# Changing a minibinder against a cyclophilin TM1367-like protein

The target is the cyclophilin TM1367-like domain-containing protein from Candidatus Bathyarchaeota archaeon.

Target sequence, possibly a single domain: MAVSKIPVKIIVEGLEESEGVLARILSPRTVDAIVRLLPLEGRAGVWQGGVYFAVPLKMGAEKPRETVKMGDLAYWPLGSAFCIFFEDMRPHTPVNLIGQITGSIEVFRRVRSGMRIRVERRID

Starting binder: NKLKEIILKILEILMQILYKLSQKILDLIEEEKEEIEEIEEEIEEFEEEEEEEEEEAEEIEEKISEYKAILYILALFEVFLFRIQNKLYDQ

This is the structural model for those sequences.
Amino acid sequence: MAVSKIPVKIIVEGLEESEGVLARILSPRTVDAIVRLLPLEGRAGVWQGGVYFAVPLKMGAEKPRETVKMGDLAYWPLGSAFCIFFEDMRPHTPVNLIGQITGSIEVFRRVRSGMRIRVERRID
Amino acid sequence: NKLKEIILKILEILMQILYKLSQKILDLIEEEKEEIEEIEEEIEEFEEEEEEEEEEAEEIEEKISEYKAILYILALFEVFLFRIQNKLYDQ
């Protein structure tokens, strides 16, 4: 289905762009809500294996995952945040998987706290 | 300027400490889950001990629930510190 995967650009202040895809099959209600809110932007918080930024969305858990893999995109219900993981890690509390990075993952290792991250739908 | 930079560095250190604490709690949860798996294997071998093993498993599940509540509190503190950090960057 053409609607089931939504390509996105991920833009980090002062760094090169990356790309990803949101996949409804992972968390359909969460992905639909996020797509309706695109473009999203916020200042980065940094974990050892990921970065996140707050989004104007309040949703509960959907197929919650306690661990994530390198390249995962997720929504963190407790922090109301869009998350980008560049390593396998265990978040503080479970997350809703929403997609995968398809471009450079390495760019996210260089993100520092406070850098702006923007996610927008990419039209092919 | 200099005070703002010191505060931001302190916030980053605090958020790293929260991450390390969460990882230790997650390790404890994993250890308890492994213990439950051992109990379930024993139940399959020894039917007469089933009630005692089930009570022990329930106690372990309660311990896991308590650890998850601590993770929830640590995550709320992470969110609180993150919001302060964002406000400082916007100044």

All structures here are computed models, and every binding outcome is predicted from them rather than measured.

## Trial 1

The variant with Leu18 to Met and Phe82 to Asn is predicted to bind about as strongly as the starting design, which remains the running best. Either side chain at 18 only grazes target His92. Phe82 lies against target Ala44, Gly45 and Tyr52, whereas Asn keeps only Tyr52. New contacts may compensate: binder Gln85 hydrogen-bonds to target Ser113, and binder Asn86 meets target Arg43.

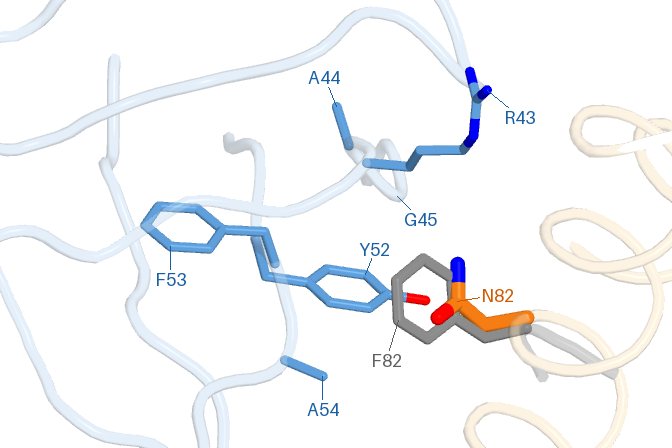
Phe82 to Asn near target Ala44, Gly45 and Tyr52, with the old side chain gray, the new one orange and target residues blue. Each close-up shows one of several predicted models, with close polar atoms joined by dashes; some don't hold up in repeat predictions, and the text doesn't count them.

## Trial 2

The binder is modified through Gln85 to Arg, Lys87 to Trp and Tyr89 to His, and its predicted affinity falls sharply. Tyr89 rests on target Arg43, Ser113 and Gly114 and hydrogen-bonds to the Ser113 backbone, while Gln85 and Lys87 make little or no contact. The variant cannot be placed reliably. Repulsion between Arg85 and target Arg43 is one possible cause, but no change is isolated.

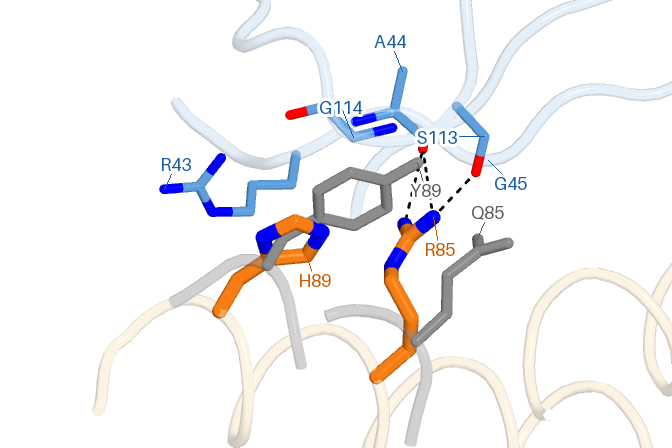
Tyr89 to His and Gln85 to Arg near target Arg43, Ser113 and Gly114.

## Trial 3

With Phe82 to Gly, the binder is predicted to badly underperform the running best. Glycine removes the ring covering target Ala44, Gly45 and Tyr52, and no dependable complex emerges. Both the lost packing and glycine's tendency to loosen helices could contribute.

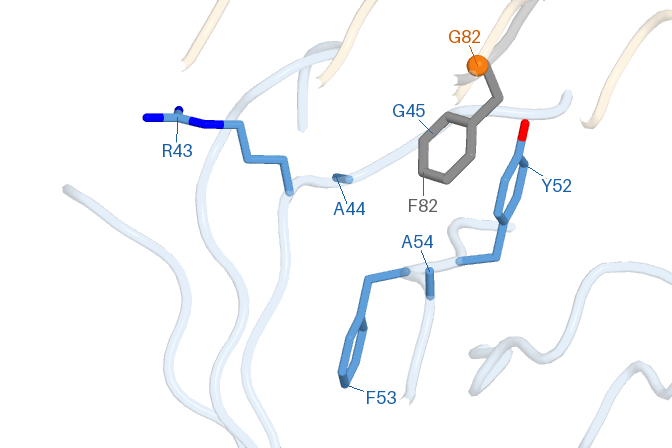
Phe82 to Gly near target Ala44, Gly45 and Tyr52.

## Trial 4

The variant with Leu26 to Val and Leu76 to Tyr is expected to bind less strongly. The two leucines lean on target Arg90 and Leu78, respectively. Valine has less reach and tyrosine needs more room, but the variant's placement is too uncertain to show whether either matters.

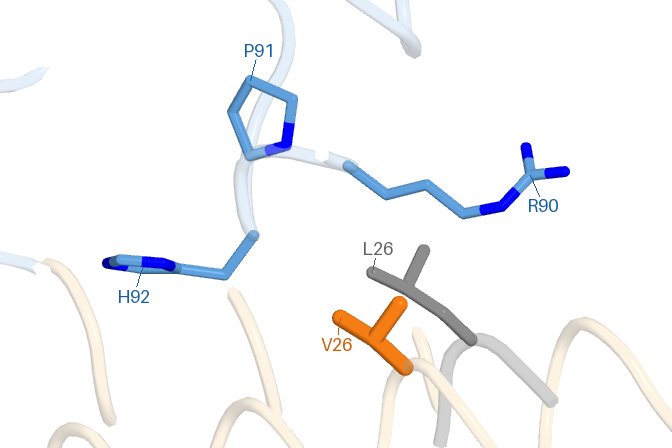
Leu26 to Val near target Arg90, Pro91 and His92.

## Trial 5

The changes are Lys68 to Arg, Glu78 to Gln and Phe82 to Ala, and computed affinity drops steeply. In the running best, Lys68 forms a salt bridge with target Glu66, and Glu78 hydrogen-bonds to target Trp47 and Tyr52. The new contacts cannot be trusted. Losing the Phe82 ring is a plausible cause given trial 3, though the other changes may contribute.

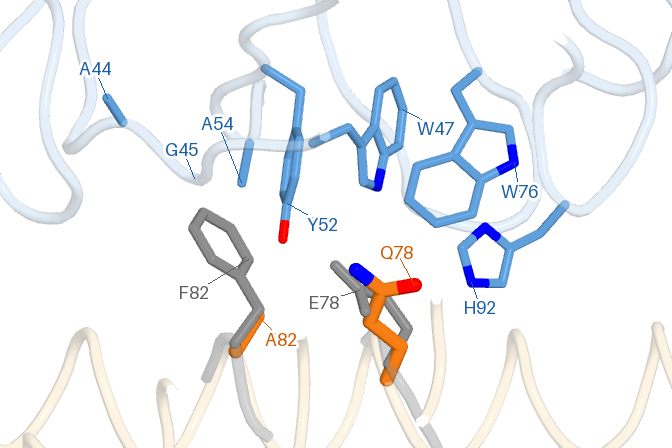
Glu78 to Gln and Phe82 to Ala near target Trp47, Tyr52 and His92.

## Trial 6

Carrying Ser22 to Ala and Gln23 to Met, the binder is expected to underperform the running best. Ser22 hydrogen-bonds to target His92, and Gln23 to both the backbone and side chain of target Arg90. The variant finds no convincing position, perhaps because both replacements remove side-chain hydrogen-bonding groups.

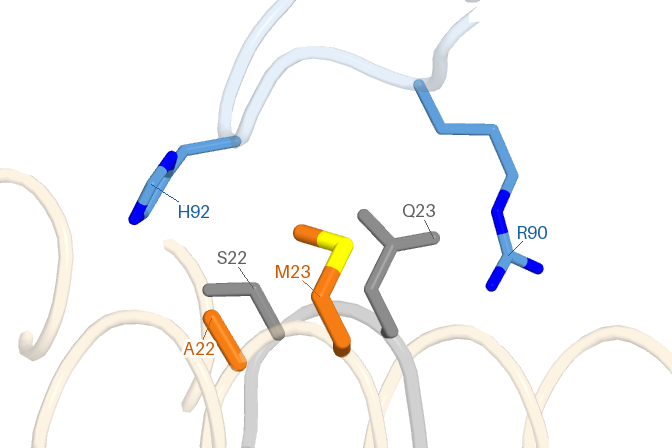
Gln23 to Met and Ser22 to Ala near target Arg90 and His92.

## Trial 7

The Leu71 to Tyr variant is predicted to bind far less strongly. Leu71 only brushes target His92 and Thr93, yet with tyrosine the binding arrangement becomes uncertain. Such light contact does not explain the loss, although the site may need leucine's particular shape and nonpolar character.

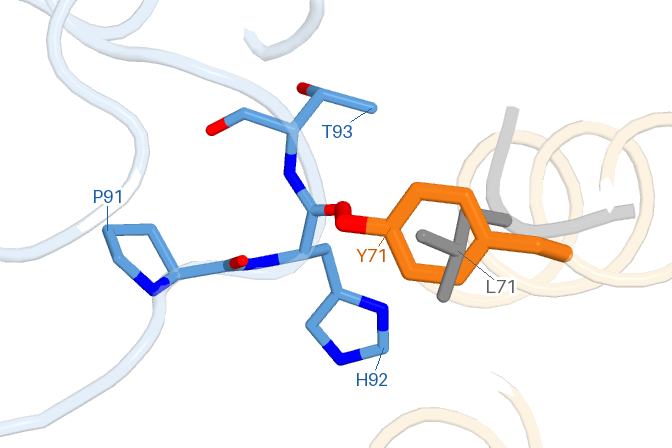
Leu71 to Tyr near target Pro91, His92 and Thr93.

## Trial 8

The binder takes Tyr19 to Asp and Leu71 to Asn, and its predicted affinity falls. Tyr19 sits against target Gln48, and Leu71 borders target His92 and Thr93. Both changes give up nonpolar surface, but without a reliable complex their effects remain unclear.

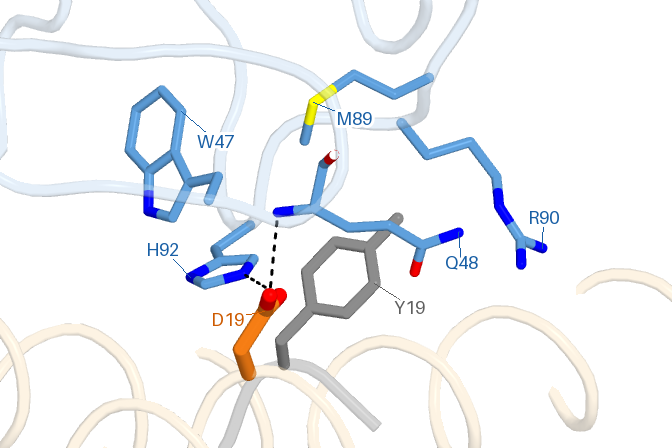
Tyr19 to Asp near target Trp47, Gln48 and Met89.

## Trial 9

With Ala75 to Gly and Tyr89 to Val, the binder is predicted to outperform the running best. Ala75 presses on target Leu78 and His92, which glycine only skims. Val89 keeps target Arg43 and Gly114 but gives up Ser113. Elsewhere, binder Tyr19 gains target Met89, while binder Asp90 loses its salt bridge to target Arg116. Smaller side chains may let the helices settle differently. Both changes carry forward.

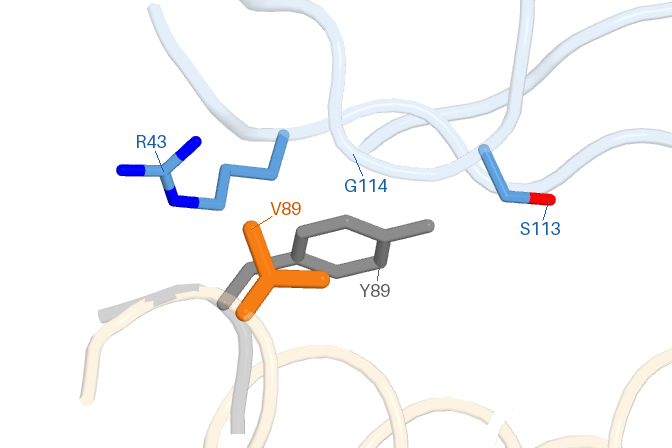
Tyr89 to Val near target Arg43, Ser113 and Gly114.

## Trial 10

The variant with Leu26 to Asn, Lys33 to Asn and Glu78 to Asp is expected to bind less strongly. Asn26 still contacts target Arg90, and Asp78 keeps the hydrogen bonds to target Trp47 and Tyr52 while adding His92. However, Asp78 no longer reaches target Trp76, and Asn33 cannot keep the salt bridge to target Glu66. Those losses may outweigh the added bond.

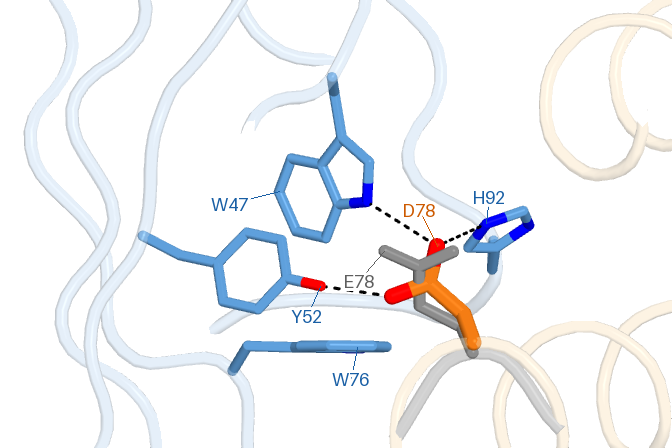
Glu78 to Asp near target Trp47, Tyr52, Trp76 and His92.

## Trial 11

The binder is modified through Leu26 to His, Glu41 to Asp and Glu78 to His, and its computed affinity rises. His26 stays against target Arg90 and adds a hydrogen bond to the target's Pro91 backbone. His78 bonds to target Trp47, Tyr52 and now His92, though it leaves Trp76. Position 41 has no lasting contact either way. Histidine may suit these sites because its ring can both pack and hydrogen-bond. All three changes carry forward, their contributions unseparated.

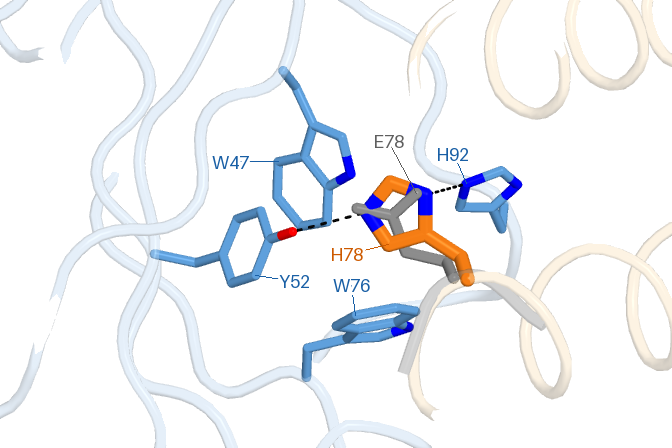
Glu78 to His near target Trp47, Tyr52, Trp76 and His92.

## Trial 12

Given Ser22 to Asn, Asp27 to Tyr and Leu76 to Phe, the binder is expected to fall far behind the running best. The original residues supply a hydrogen bond to target His92, a salt bridge to target Arg90 and packing against target Leu78. The variant has no trustworthy placement. Every replacement is larger and tyrosine removes a charge, so crowding and lost attraction are both possible.

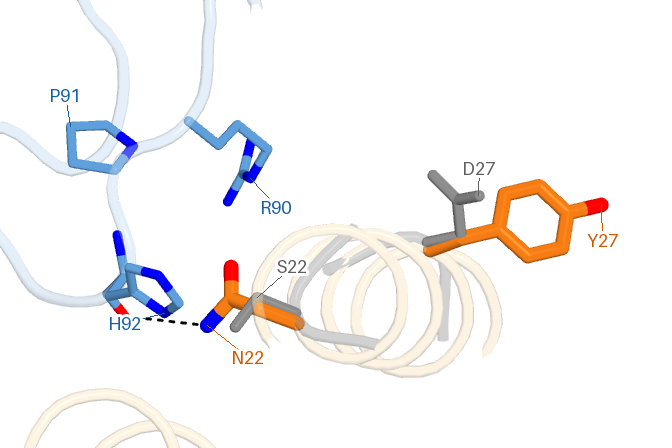
Ser22 to Asn and Asp27 to Tyr near target Arg90, Pro91 and His92.

## Trial 13

The variant with His78 to Glu and Val79 to Phe is predicted to bind much less strongly. Glu78 loses the hydrogen bond to target His92. Val79 nestles among target Trp76, Leu78 and Gly79, whereas phenylalanine keeps only Gly79. A hydrogen bond from binder Glu12 to target Ser113 also disappears. Since earlier running bests carry Glu78, an oversized Phe79 is the likelier cause, though it is not tested alone.

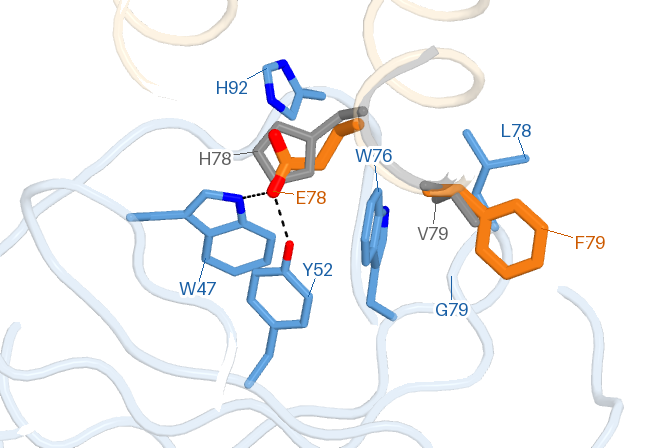
His78 to Glu and Val79 to Phe near target Trp76, Leu78, Gly79 and His92.

## Trial 14

The only change is Glu30 to Val, and predicted affinity rises. Both side chains merely graze target Arg90, so the contacts do not explain the gain. Val30 carries forward.

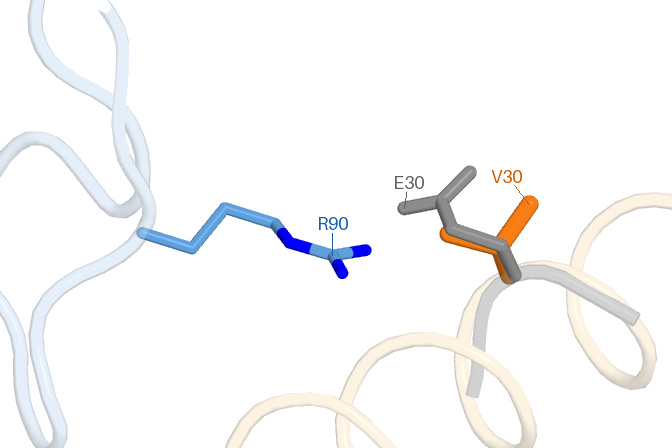
Glu30 to Val near target Arg90.

## Trial 15

With Lys68 to Arg and Leu76 to Ala, the binder is predicted to outperform the running best. Arg68 preserves the salt bridge to target Glu66, while Ala76 largely withdraws from target Leu78. Binder Asp90 gains packing against target Arg43, and binder His78 loses its bond to target Trp47. Arginine's broader charged group or alanine's smaller bulk could be helping. Both carry forward.

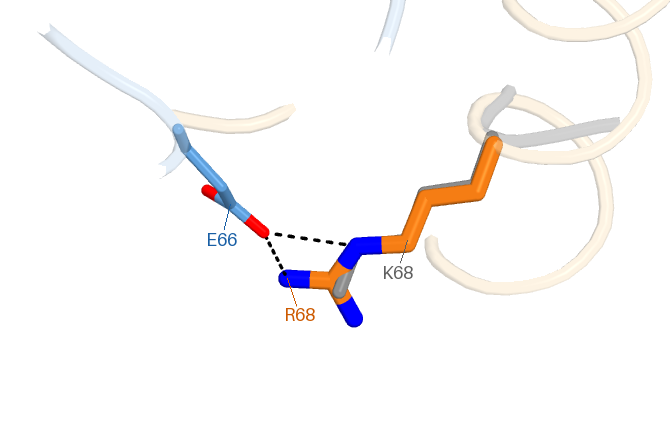
Lys68 to Arg near target Glu66.

## Trial 16

The variant with Val30 to Gln and Leu71 to Asn is expected to bind far less strongly. Gln30 loses the faint contact with target Arg90, while Asn71 brushes target His92 and Thr93 much as leucine does. Binder Tyr72 gains target Thr93, but the backbone of binder Gln23 loses its hydrogen bond to target Arg90, suggesting a shift along this target loop.

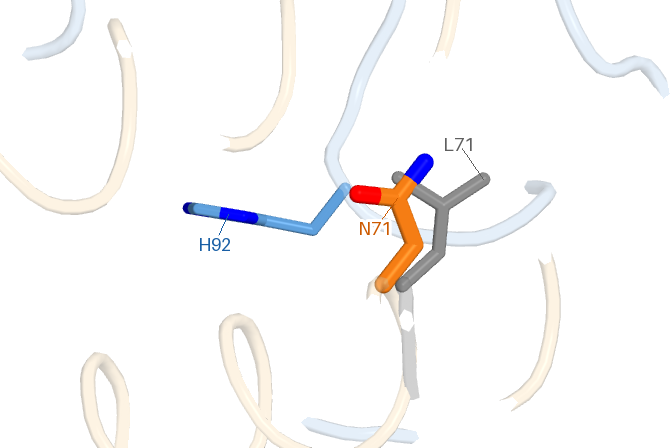
Leu71 to Asn near target His92.

## Trial 17

The binder takes Phe82 to Ile, and its computed affinity drops sharply. Isoleucine keeps target Tyr52 but loses Ala44 and Gly45. Binder Glu12 and Val79 also lose target Ser113 and Gly79, respectively. Being hydrophobic is apparently not enough. Phenylalanine and the asparagine tolerated in trial 1 both end in flat groups, which may fit against these target strands better than a side chain branching near the backbone.

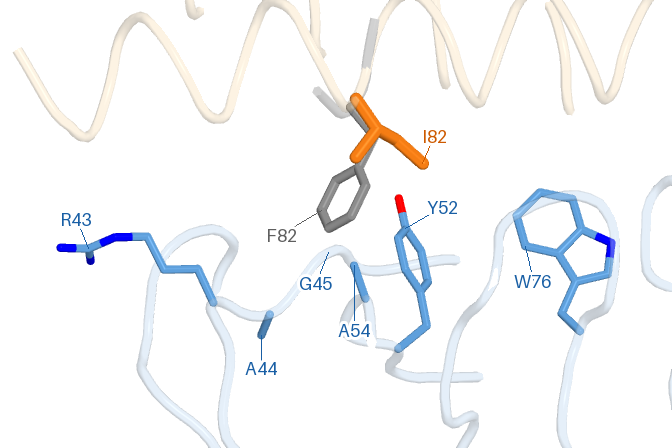
Phe82 to Ile near target Ala44, Gly45 and Tyr52.

## Trial 18

Carrying Val30 to Gln and Glu47 to Pro, the binder is expected to perform like the running best, and neither change is kept. Gln30 again loses touch with target Arg90, and position 47, in a binder loop, makes no lasting contact before or after. Tolerance of Gln30 here points toward Asn71 as the problem in trial 16.

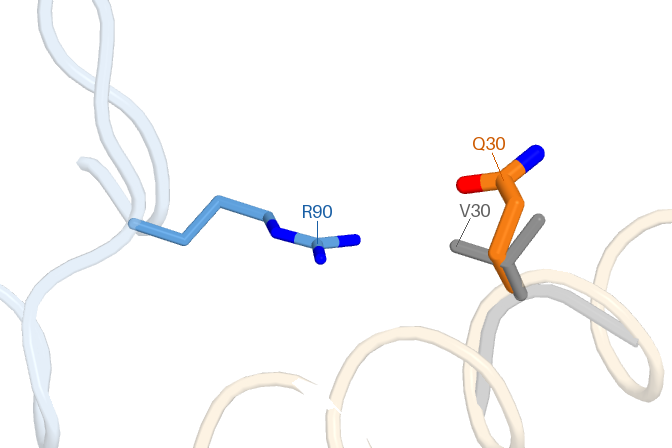
Val30 to Gln near target Arg90.

## The overall best and what the predictions favor

The overall best comes from trial 15 and is predicted to bind far better than the start, with a confidently modelled interface. It carries Leu26 to His, Glu30 to Val, Glu41 to Asp, Lys68 to Arg, Ala75 to Gly, Leu76 to Ala, Glu78 to His and Tyr89 to Val.

Final binder: NKLKEIILKILEILMQILYKLSQKIHDLIVEEKEEIEEIEDEIEEFEEEEEEEEEEAEEIEEKISEYRAILYILGAFHVFLFRIQNKLVDQ

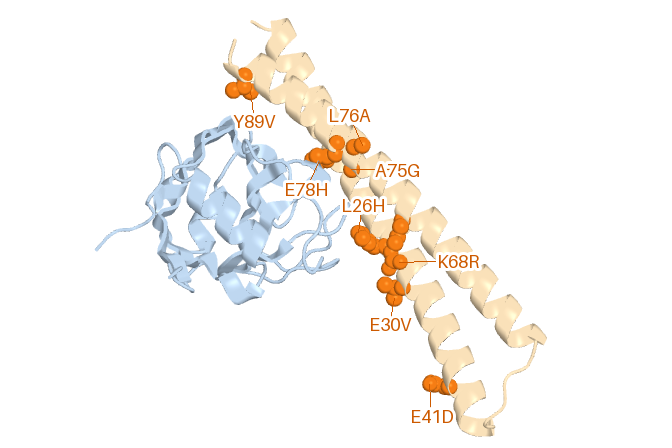
The final complex, with the target pale blue, the binder pale orange and side chains that differ from the start as orange spheres.

On the binder's first helix, the predictions favor polar partners for the target loop from Arg90 to His92: Ser22, Gln23 and His26 for hydrogen bonds, and Asp27 for a salt bridge. Valine is preferred over glutamate at binder position 30, and positive charges at 33 and 68 pair with target Glu66.

On the second helix, they favor His78 bonding to target Tyr52 and His92, compact Val79 beside target Trp76, and the Phe82 ring across target Ala44, Gly45 and Tyr52. Smaller residues at binder positions 75, 76 and 89 also fare well, though only tested in combination.

The clearest changes to avoid are Phe82 to Gly or Ile and Leu71 to Tyr. Combined changes also argue against asparagine at binder position 71, aromatic bulk at 76 or 79, and removing the polar groups that hold the target loop.